Substitutions in a nanobody directed at a YbjN domain-containing protein

The target is a YbjN domain-containing protein from a Planctomycetota bacterium.

Target sequence: MDIDTLINDLAREREWNLLYLRDEDSYRITMRTPGDRFQDVYVSFRQDDEGSWVASIWSVVSDADDFDFSDPRELLRFNWRNIYGSLALRGEQVVLLQNQFAEEANWNEVGRAIHSIGLNADSMEKGIYGDRDEN

Starting nanobody, numbered sequentially along the chain: QVQLVESGGGLVQAGGSLRLSCAASGISPSNTVMAWYRQDPGKQRALVARILNPRVISYDDSVKGRFTISRDNAKNTVHLQMNSLKPEDTAVYYCNAYRVLRGKEYWGQGTQVTVSS

Folding the sequences together gives this model.
């Protein structure tokens, strides 16, 4: 099952709101999160140097200027500990990001990654900003 | 072991000032949001002020302009300067720490603030 079919099937099953962003070749998935909140998770596609398709699953945590970078080793330890997604900079934003091969995608893995990344990014955002709607 | 110890509460006349302090131990100040909550009898705790760093501070609307939150990472302390106190500010005030990267929350035991008319 290719990842496009998988993402559409996952969104239907989980009742996630799904939008395809043609100009960016990306899906935007909006999920409900604890506290009557919502979080967007993006799935973007690119090819590696061997021509294999890679899916990038990512969700925004905060503006980079609002994030605490004072202990970089703590951030690296978090990335080792955290199973779904790692902290990364995407332009002026801190995101949780997971890259994986898109071909022969596993339903269980993709669904768990999207859900976990969305929940964790929202939790971090809420921890940083409180109840403000920043993402 | 994480400990949060509040001090500086007490009785003060309306229009007066108090400075609450919270000493944190066993917790890194990095990626830790410090906050003050208040609790009225029979109600859930409500946020008063929170700080991650000087760029990321927020206040409840009822205290904006009167209360100031600050922190000293070297001493691992957080303070709430409470000016122009009103009788409705009477409550138990709790220190709170939230570790962003672990999703863990910690509470102090609380300090009573009483504002007499």
């Amino acid at each position: 099952m290719d990842i496009d079919t998988l993402i559409n099937d996952l969104a239907r099953e989980r009742e996630w709101n799904l939008l395809y962003l043609r100009d960016e070749d990306s899906y935007r998935i909006t999920m409900r999160t604890p506290g009557d909140r919502f979080q967007d998770v993006y799935v973007s596609f690119r090819q590696d140097d061997e021509g294999s398709w890679v899916a990038s699953i990512w969700s925004v945590v905060s503006d980079a200027d609002d994030f605490d970078f004072s202990d970089p080793r703590e951030l690296l330890r978090f990335n080792w500990r955290n199973i779904y997604g790692s902290l990364a900079l995407r332009g002026e934003q801190v995101v949780l990001l997971q890259n994986q091969f898109a071909e022969e995608a596993n339903w269980n893995e993709v669904g768990r990654a999207i859900h976990s990344i969305g929940l964790n990014a929202d939790s971090m955002e809420k921890g940083i900003y409180g109840d403000r709607d920043e993402n | 072991q994480v400990q949060l110890v509040e001090s500086g509460g007490g009785l003060v006349q309306a229009g007066g000032s108090l400075r609450l302090s919270c000493a944190a131990s066993g917790i890194s100040p990095s990626n830790t949001v410090m906050a003050w909550y208040r609790q009225d009898p029979g109600k859930q705790r409500a946020l008063v002020a929170r700080i991650l760093n000087p760029r990321v501070i927020s206040y409840d609307d009822s205290v904006k302009g009167r209360f100031t939150i600050s922190r000293d990472n070297a001493k691992n302390t957080v303070h709430l300067q409470m000016n122009s106190l009103k009788p409705e500010d009477t409550a138990v005030y709790y220190c709170n720490a939230y570790r962003v990267l672990r999703g863990k929350e910690y509470w102090g035991q609380g300090t009573q603030v009483t504002v007499s008319s």

Every structure and binding effect described here is a computational prediction, and none is a measurement.

1. What L101H does, in the model, is reduce binding sharply. In the starting design, CDR3 residue Leu101 rests against the target's Glu74 and Phe78, and its backbone hydrogen-bonds to the target's Arg81. The mutant has no reliable pose, but a polar imidazole is plausibly a poor replacement for an aliphatic group beside a phenyl ring. Leucine stays.

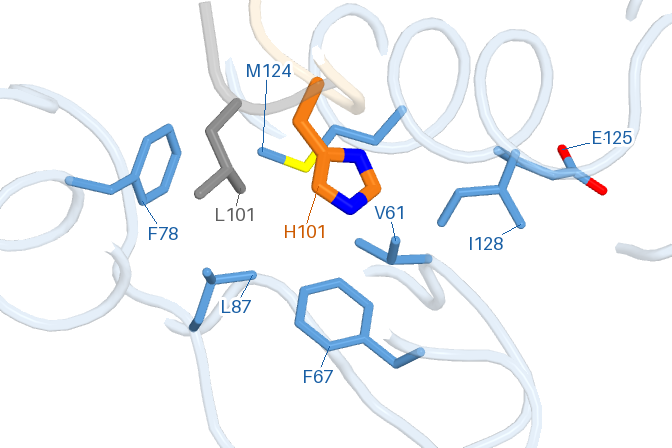
L101H overlaid on the earlier pose near the target's Phe67, Phe78, Leu87 and Met124, with the old side chain gray, the new one orange and target residues blue. Dashes in these pictures mark polar contacts in a single prediction; the text counts only contacts that most of the models share.

2. For R50F/Y98H, the model expects binding to fall steeply. Arg50, in CDR2, donates hydrogen bonds to the target backbone at Gly127, Ile128 and Tyr129, and lies against Tyr129 and Gly130. Tyr98, in CDR3, hydrogen-bonds to the target's Ser123 and covers Gly127. Both substitutions thus disturb the same helical stretch, and with no trustworthy pose their effects cannot be separated. Neither is kept.

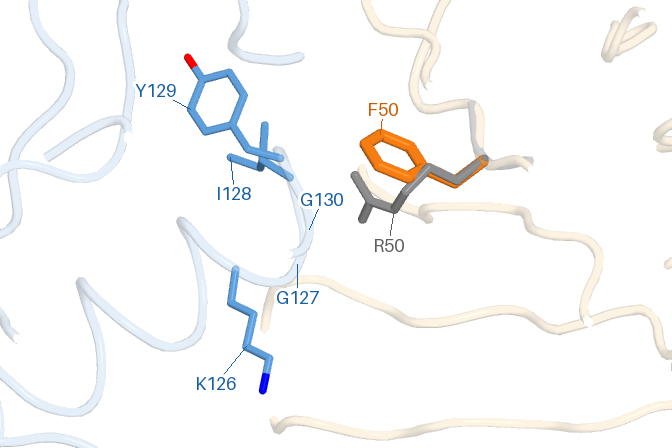
R50F overlaid on the earlier pose beside target residues Lys126 to Gly130.

3. Comparing R50F alone with the best design so far, predicted binding strongly favors the latter. The mutant again cannot be placed with confidence, so this substitution is damaging even without Y98H. Phenylalanine probably sets a rigid, nonpolar ring against the backbone carbonyls that arginine engages, covering them without offering a hydrogen bond. It is discarded.

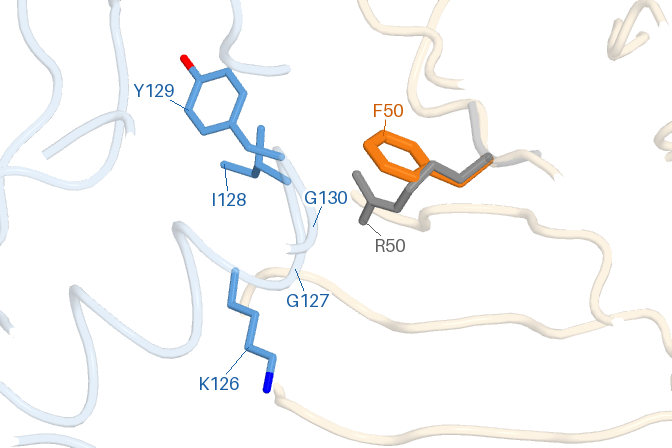
R50F overlaid on the earlier pose near the target's Gly127, Ile128 and Tyr129.

4. The model's output for S30W is impaired binding to the target. Ser30, in CDR1, hydrogen-bonds to Ser70 in a target loop. Tryptophan instead bonds to the backbone of Asp68 and presses against Asp68, Asp71, Glu74 and Leu75. In CDR3, Val100 and Leu101 gain packing, but Arg99 loses its salt bridge with the target's Glu74, and Leu101 loses its hold on Glu74 and Arg81. The large ring appears to win contacts at the expense of more useful ones, and serine is retained.

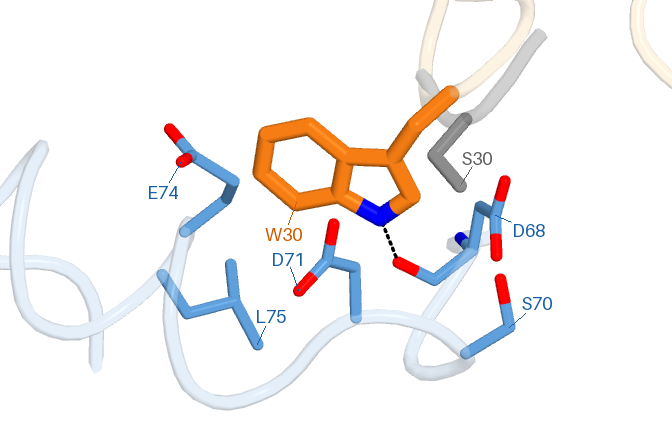
S30W beside the target's Asp68, Ser70, Asp71, Glu74 and Leu75.

5. R50S is predicted to leave the nanobody about as able to bind the target as before. Serine gives up the arginine's hydrogen bonds and only grazes the target's Tyr129 and Gly130. Its neighbors seem to compensate: the binder's Leu47 meets Gly130, Val56 meets Tyr129, and Ser58 hydrogen-bonds to the Tyr129 backbone. Arginine is therefore dispensable when a small polar residue replaces it, but without a gain it remains in place.

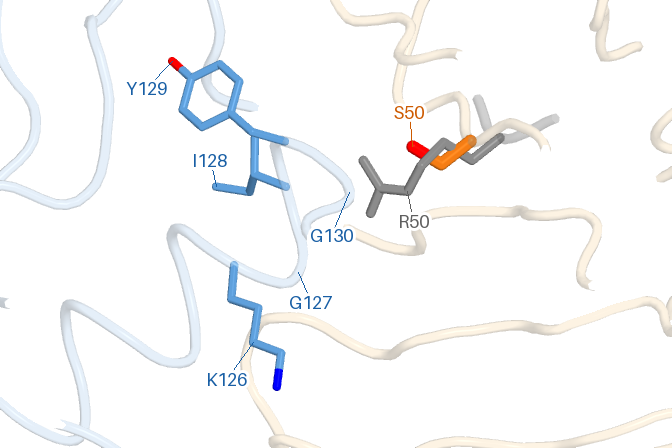
R50S near the target's Gly127, Ile128, Tyr129 and Gly130.

6. The computed effect of R55G/L101M is to reduce binding. Arg55, in CDR2, only brushes the target's Asp65, and glycine makes no lasting contact. Met101 preserves the leucine's interactions and also reaches the target's Phe67, Leu75 and Met124, so the contacts alone do not explain the decline. Glycine may loosen CDR2, or flexible methionine may cost more to immobilize, but the two are not tested apart. Both are dropped.

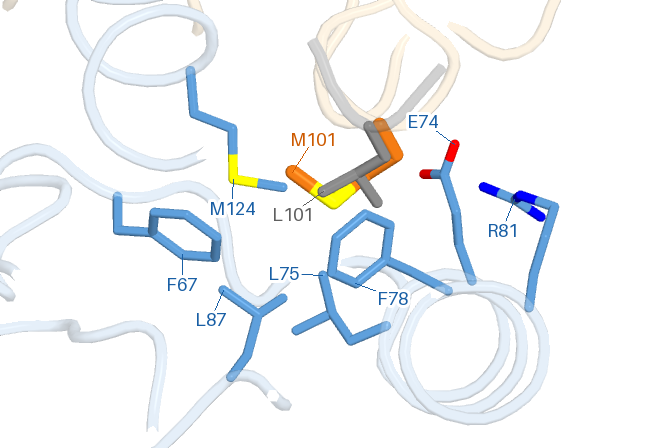
L101M among the target's Phe67, Glu74, Leu75, Phe78, Arg81 and Met124.

7. With N31T, binding is expected to fall a long way. Asn31, in CDR1, lies against the target's Asp68, makes hydrogen bonds involving the backbones of both residues, and also bonds to Glu74. The mutant yields no dependable pose. Threonine is shorter and branches next to the main chain, which may spoil the close approach to this target loop. It is not adopted.

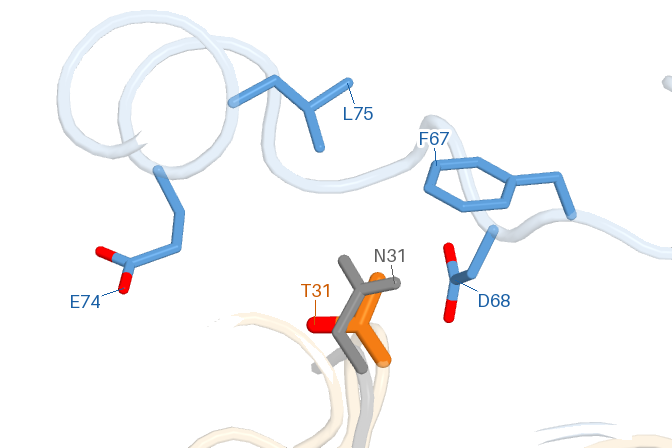
N31T near the target's Phe67, Asp68, Glu74 and Leu75.

8. Between L101I and the best design so far, the predicted advantage lies heavily with the existing design. The leucine's contacts with the target's Glu74, Phe78 and Arg81 give way to an uncertain pose. Since the two residues are isomers, hydrophobicity alone seems insufficient here, and moving the branch toward the backbone may distort CDR3 or fit the site badly. Leucine is kept.

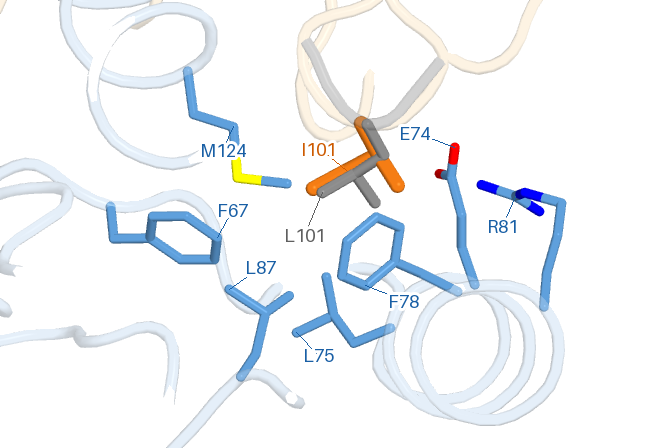
L101I near the target's Glu74, Leu75, Phe78, Arg81 and Met124.

9. For N31Y/L101D, the model returns severely impaired binding. No convincing pose replaces the contacts of Asn31 with the target's Asp68 and Glu74, or those of Leu101 with Glu74, Phe78 and Arg81. Tyrosine may be too bulky, while aspartate would bring a negative charge beside Glu74 and a nonpolar ring. Either could be responsible, and neither is carried forward.

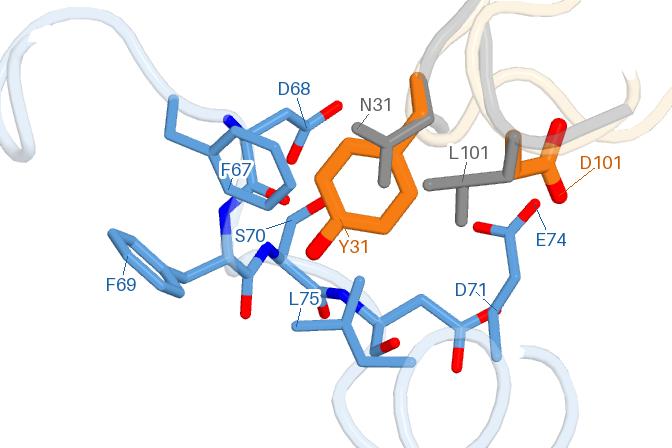
N31Y/L101D overlaid on the earlier pose near the target's Phe67, Asp68, Glu74 and Leu75.

10. L52G/R55F is thought, on computational grounds, to leave the nanobody far less able to bind. Within CDR2, Leu52 packs against the target's Ile128, and Arg55 lies at the edge of Asp65. The mutant's placement is unresolved. Glycine removes a hydrophobic contact and phenylalanine removes a positive charge near an acidic patch, so both may contribute. The pair is set aside.

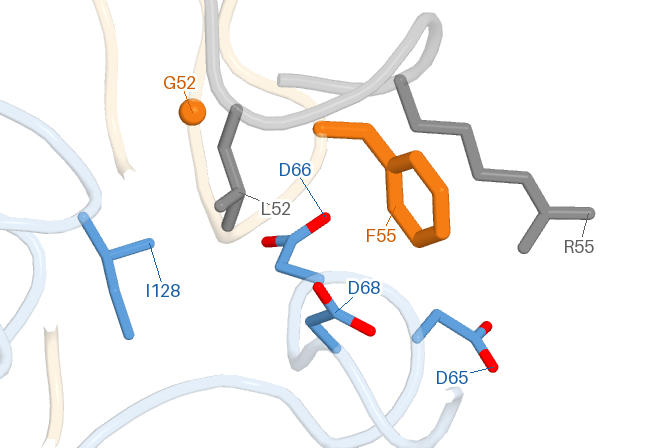
L52G/R55F overlaid on the earlier pose near the target's Asp65, Asp66, Asp68 and Ile128.

11. What P29E/S30Y does, according to the prediction, is weaken binding. In CDR1, Pro29 skims the target's Asp68 and Ser30 bonds to Ser70, whereas the mutant's contacts cannot be assigned reliably. Glutamate exchanges a rigid residue for a negative one near an acidic loop, and tyrosine may crowd the site much as tryptophan appears to. Their shares are unknown, and both are rejected.

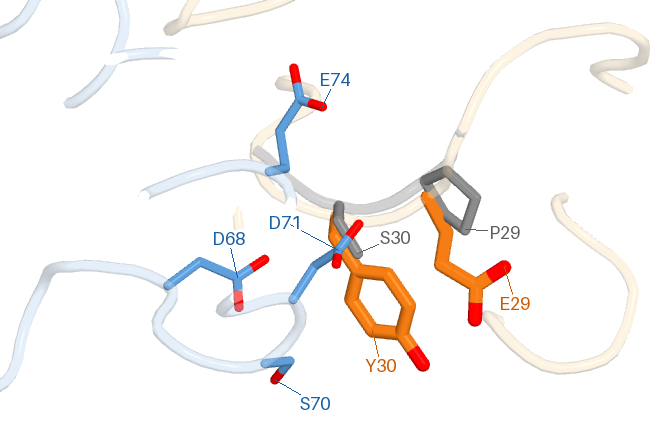
P29E/S30Y beside the target's Asp68, Ser70, Asp71 and Glu74.

12. The model expects Y98Q to lower binding greatly. Tyr98 bonds to the target's Ser123 and lies over Gly127, and no secure pose is found without it. Glutamine can form hydrogen bonds too, which suggests that the more important loss is the flat ring, well suited to the helix surface that a glycine leaves exposed. Tyrosine stays.

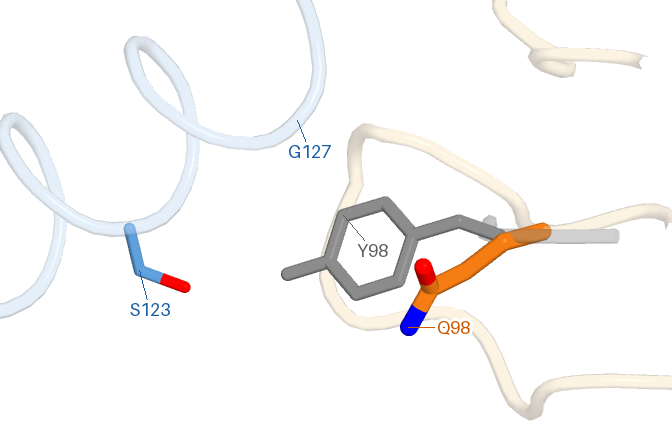
Y98Q near the target's Ser123 and Gly127.

13. When N31L is set against the best design so far, predicted binding favors the mutant. Leucine gives up the asparagine's side-chain hydrogen bonds, but keeps the backbone bond and packing with the target's Asp68 and adds packing against Phe67. Elsewhere, the binder's Asn53 bonds to the backbone of Asp66 and Val56 reaches Tyr129, while Tyr98 loses its bond to Ser123. Leucine resembles asparagine in length and branching, so it probably preserves the fit while better matching the phenyl ring. N31L is carried forward.

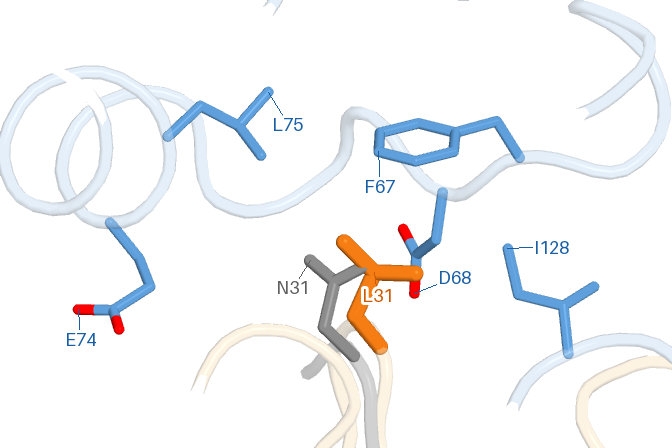
N31L among the target's Phe67, Asp68, Glu74, Leu75 and Ile128.

14. The prediction for R102Q, made on the N31L design, is improved binding. In that design, CDR3 residue Arg102 forms a salt bridge with the target's Glu74 but also sits near the positively charged Arg81. Neutral glutamine still hydrogen-bonds to Glu74, and relief of the repulsion apparently outweighs the lost salt bridge. R102Q joins N31L in the best design so far.

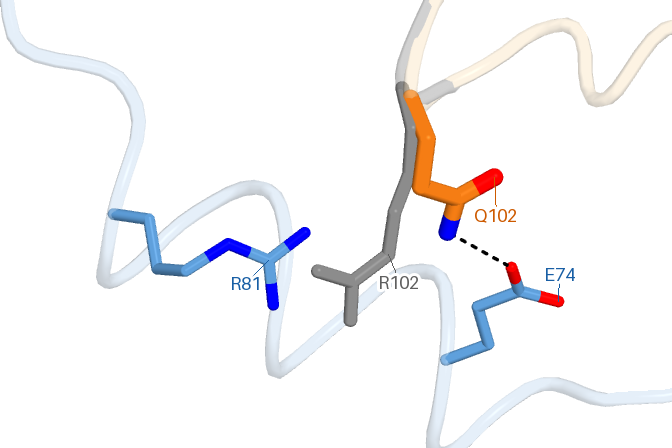
R102Q with the target's Glu74 and Arg81.

15. L31E is predicted to leave the nanobody much less able to bind. Leu31 packs against the target's Phe67 and Asp68, whereas the glutamate mutant has no well-defined pose. A carboxylate here would probably be partly buried against an aromatic ring and repelled by Asp68. Leucine is retained.

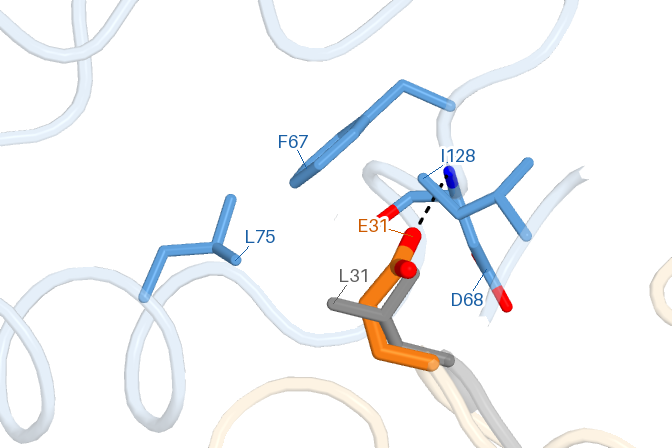
L31E near the target's Phe67, Asp68, Leu75 and Ile128.

16. In the model, R50V/V56F reduces binding substantially. Val50 has no stable target contact, so the arginine's bonds to the target backbone disappear. Also in CDR2, Val56 touches the target's Asp66, Ile128 and Tyr129, but Phe56 keeps only Tyr129. The binder's Ser30, Asn53 and Arg55 lose contacts too, although Tyr98 regains Ser123 and Val100 meets Gly127. Because R50S is tolerated, the missing arginine is unlikely to be the whole cause; a nonpolar residue at 50 or excess bulk at 56 may shift the interface. Neither substitution is kept.

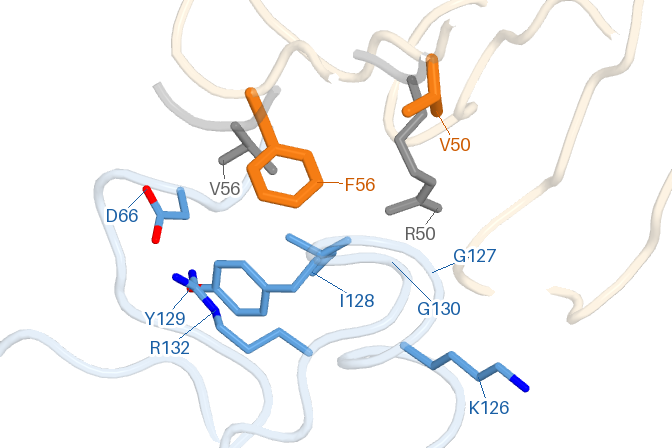
R50V/V56F near the target's Asp66, Gly127, Ile128, Tyr129 and Gly130.

17. For S30A/G103S, the model expects binding to rise. Ala30 surrenders the hydrogen bond to the target's Ser70 and makes only glancing contact with Asp68, Ser70, Asp71 and Glu74. In CDR3, Gly103 has no persistent contact, and Ser103 just reaches the target's Ser123. These light contacts do not account for the gain. Serine might stiffen CDR3, but neither substitution can be credited separately. Both are carried forward.

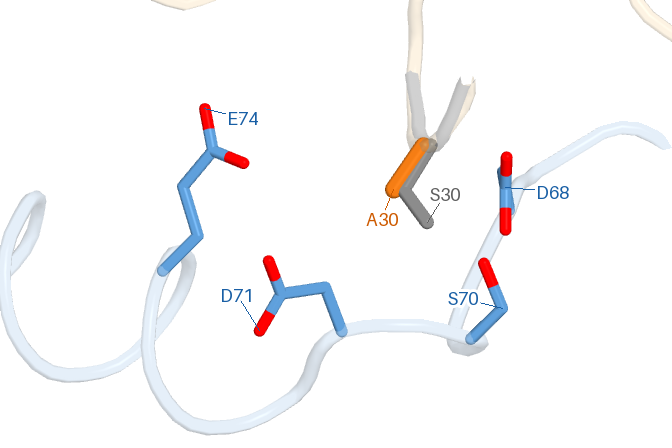
S30A beside the target's Asp68, Ser70, Asp71 and Glu74.

The best design overall is S30A/N31L/R102Q/G103S, which has a confidently modelled interface and is predicted to bind far better than the starting nanobody.

Final sequence: QVQLVESGGGLVQAGGSLRLSCAASGISPALTVMAWYRQDPGKQRALVARILNPRVISYDDSVKGRFTISRDNAKNTVHLQMNSLKPEDTAVYYCNAYRVLQSKEYWGQGTQVTVSS

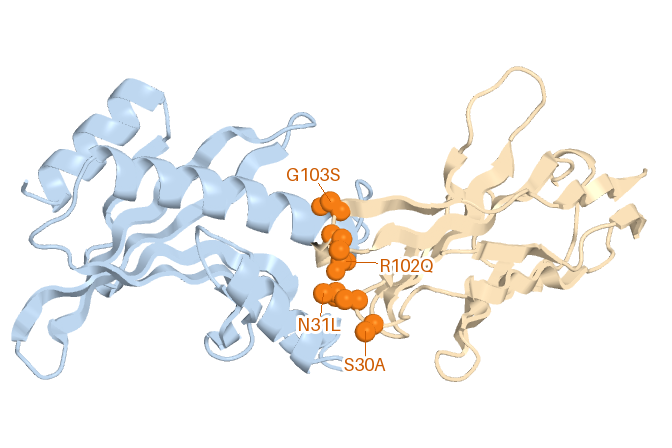
The final complex, with the target pale blue, the binder pale orange and the side chains that differ from the start shown as orange spheres.

The predictions favor a binder that places closely fitted hydrophobic side chains on the target's nonpolar patches. Leucine is preferred at binder position 31, against Phe67 and Asp68, and at 101, against Glu74, Phe78 and Met124. Tyr98 supplies a ring over Gly127, while Leu52, Val56 and Val100 gather around Ile128, although these three are not tested individually. Polar residues complete the modelled interface: the binder's Arg99 and Gln102 engage Glu74, Asn53 and Arg55 engage the Asp65 and Asp66 patch, and Arg50 bonds to the backbone from Gly127 to Tyr129. Serine serves about as well as arginine at 50, and position 30 does best when small.

The predictions disfavor threonine or glutamate at 31, histidine or isoleucine at 101, phenylalanine at 50, glutamine at 98 and a large aromatic residue at 30. At 102, a neutral hydrogen-bonding side chain is favored over a positive charge beside the target's Arg81.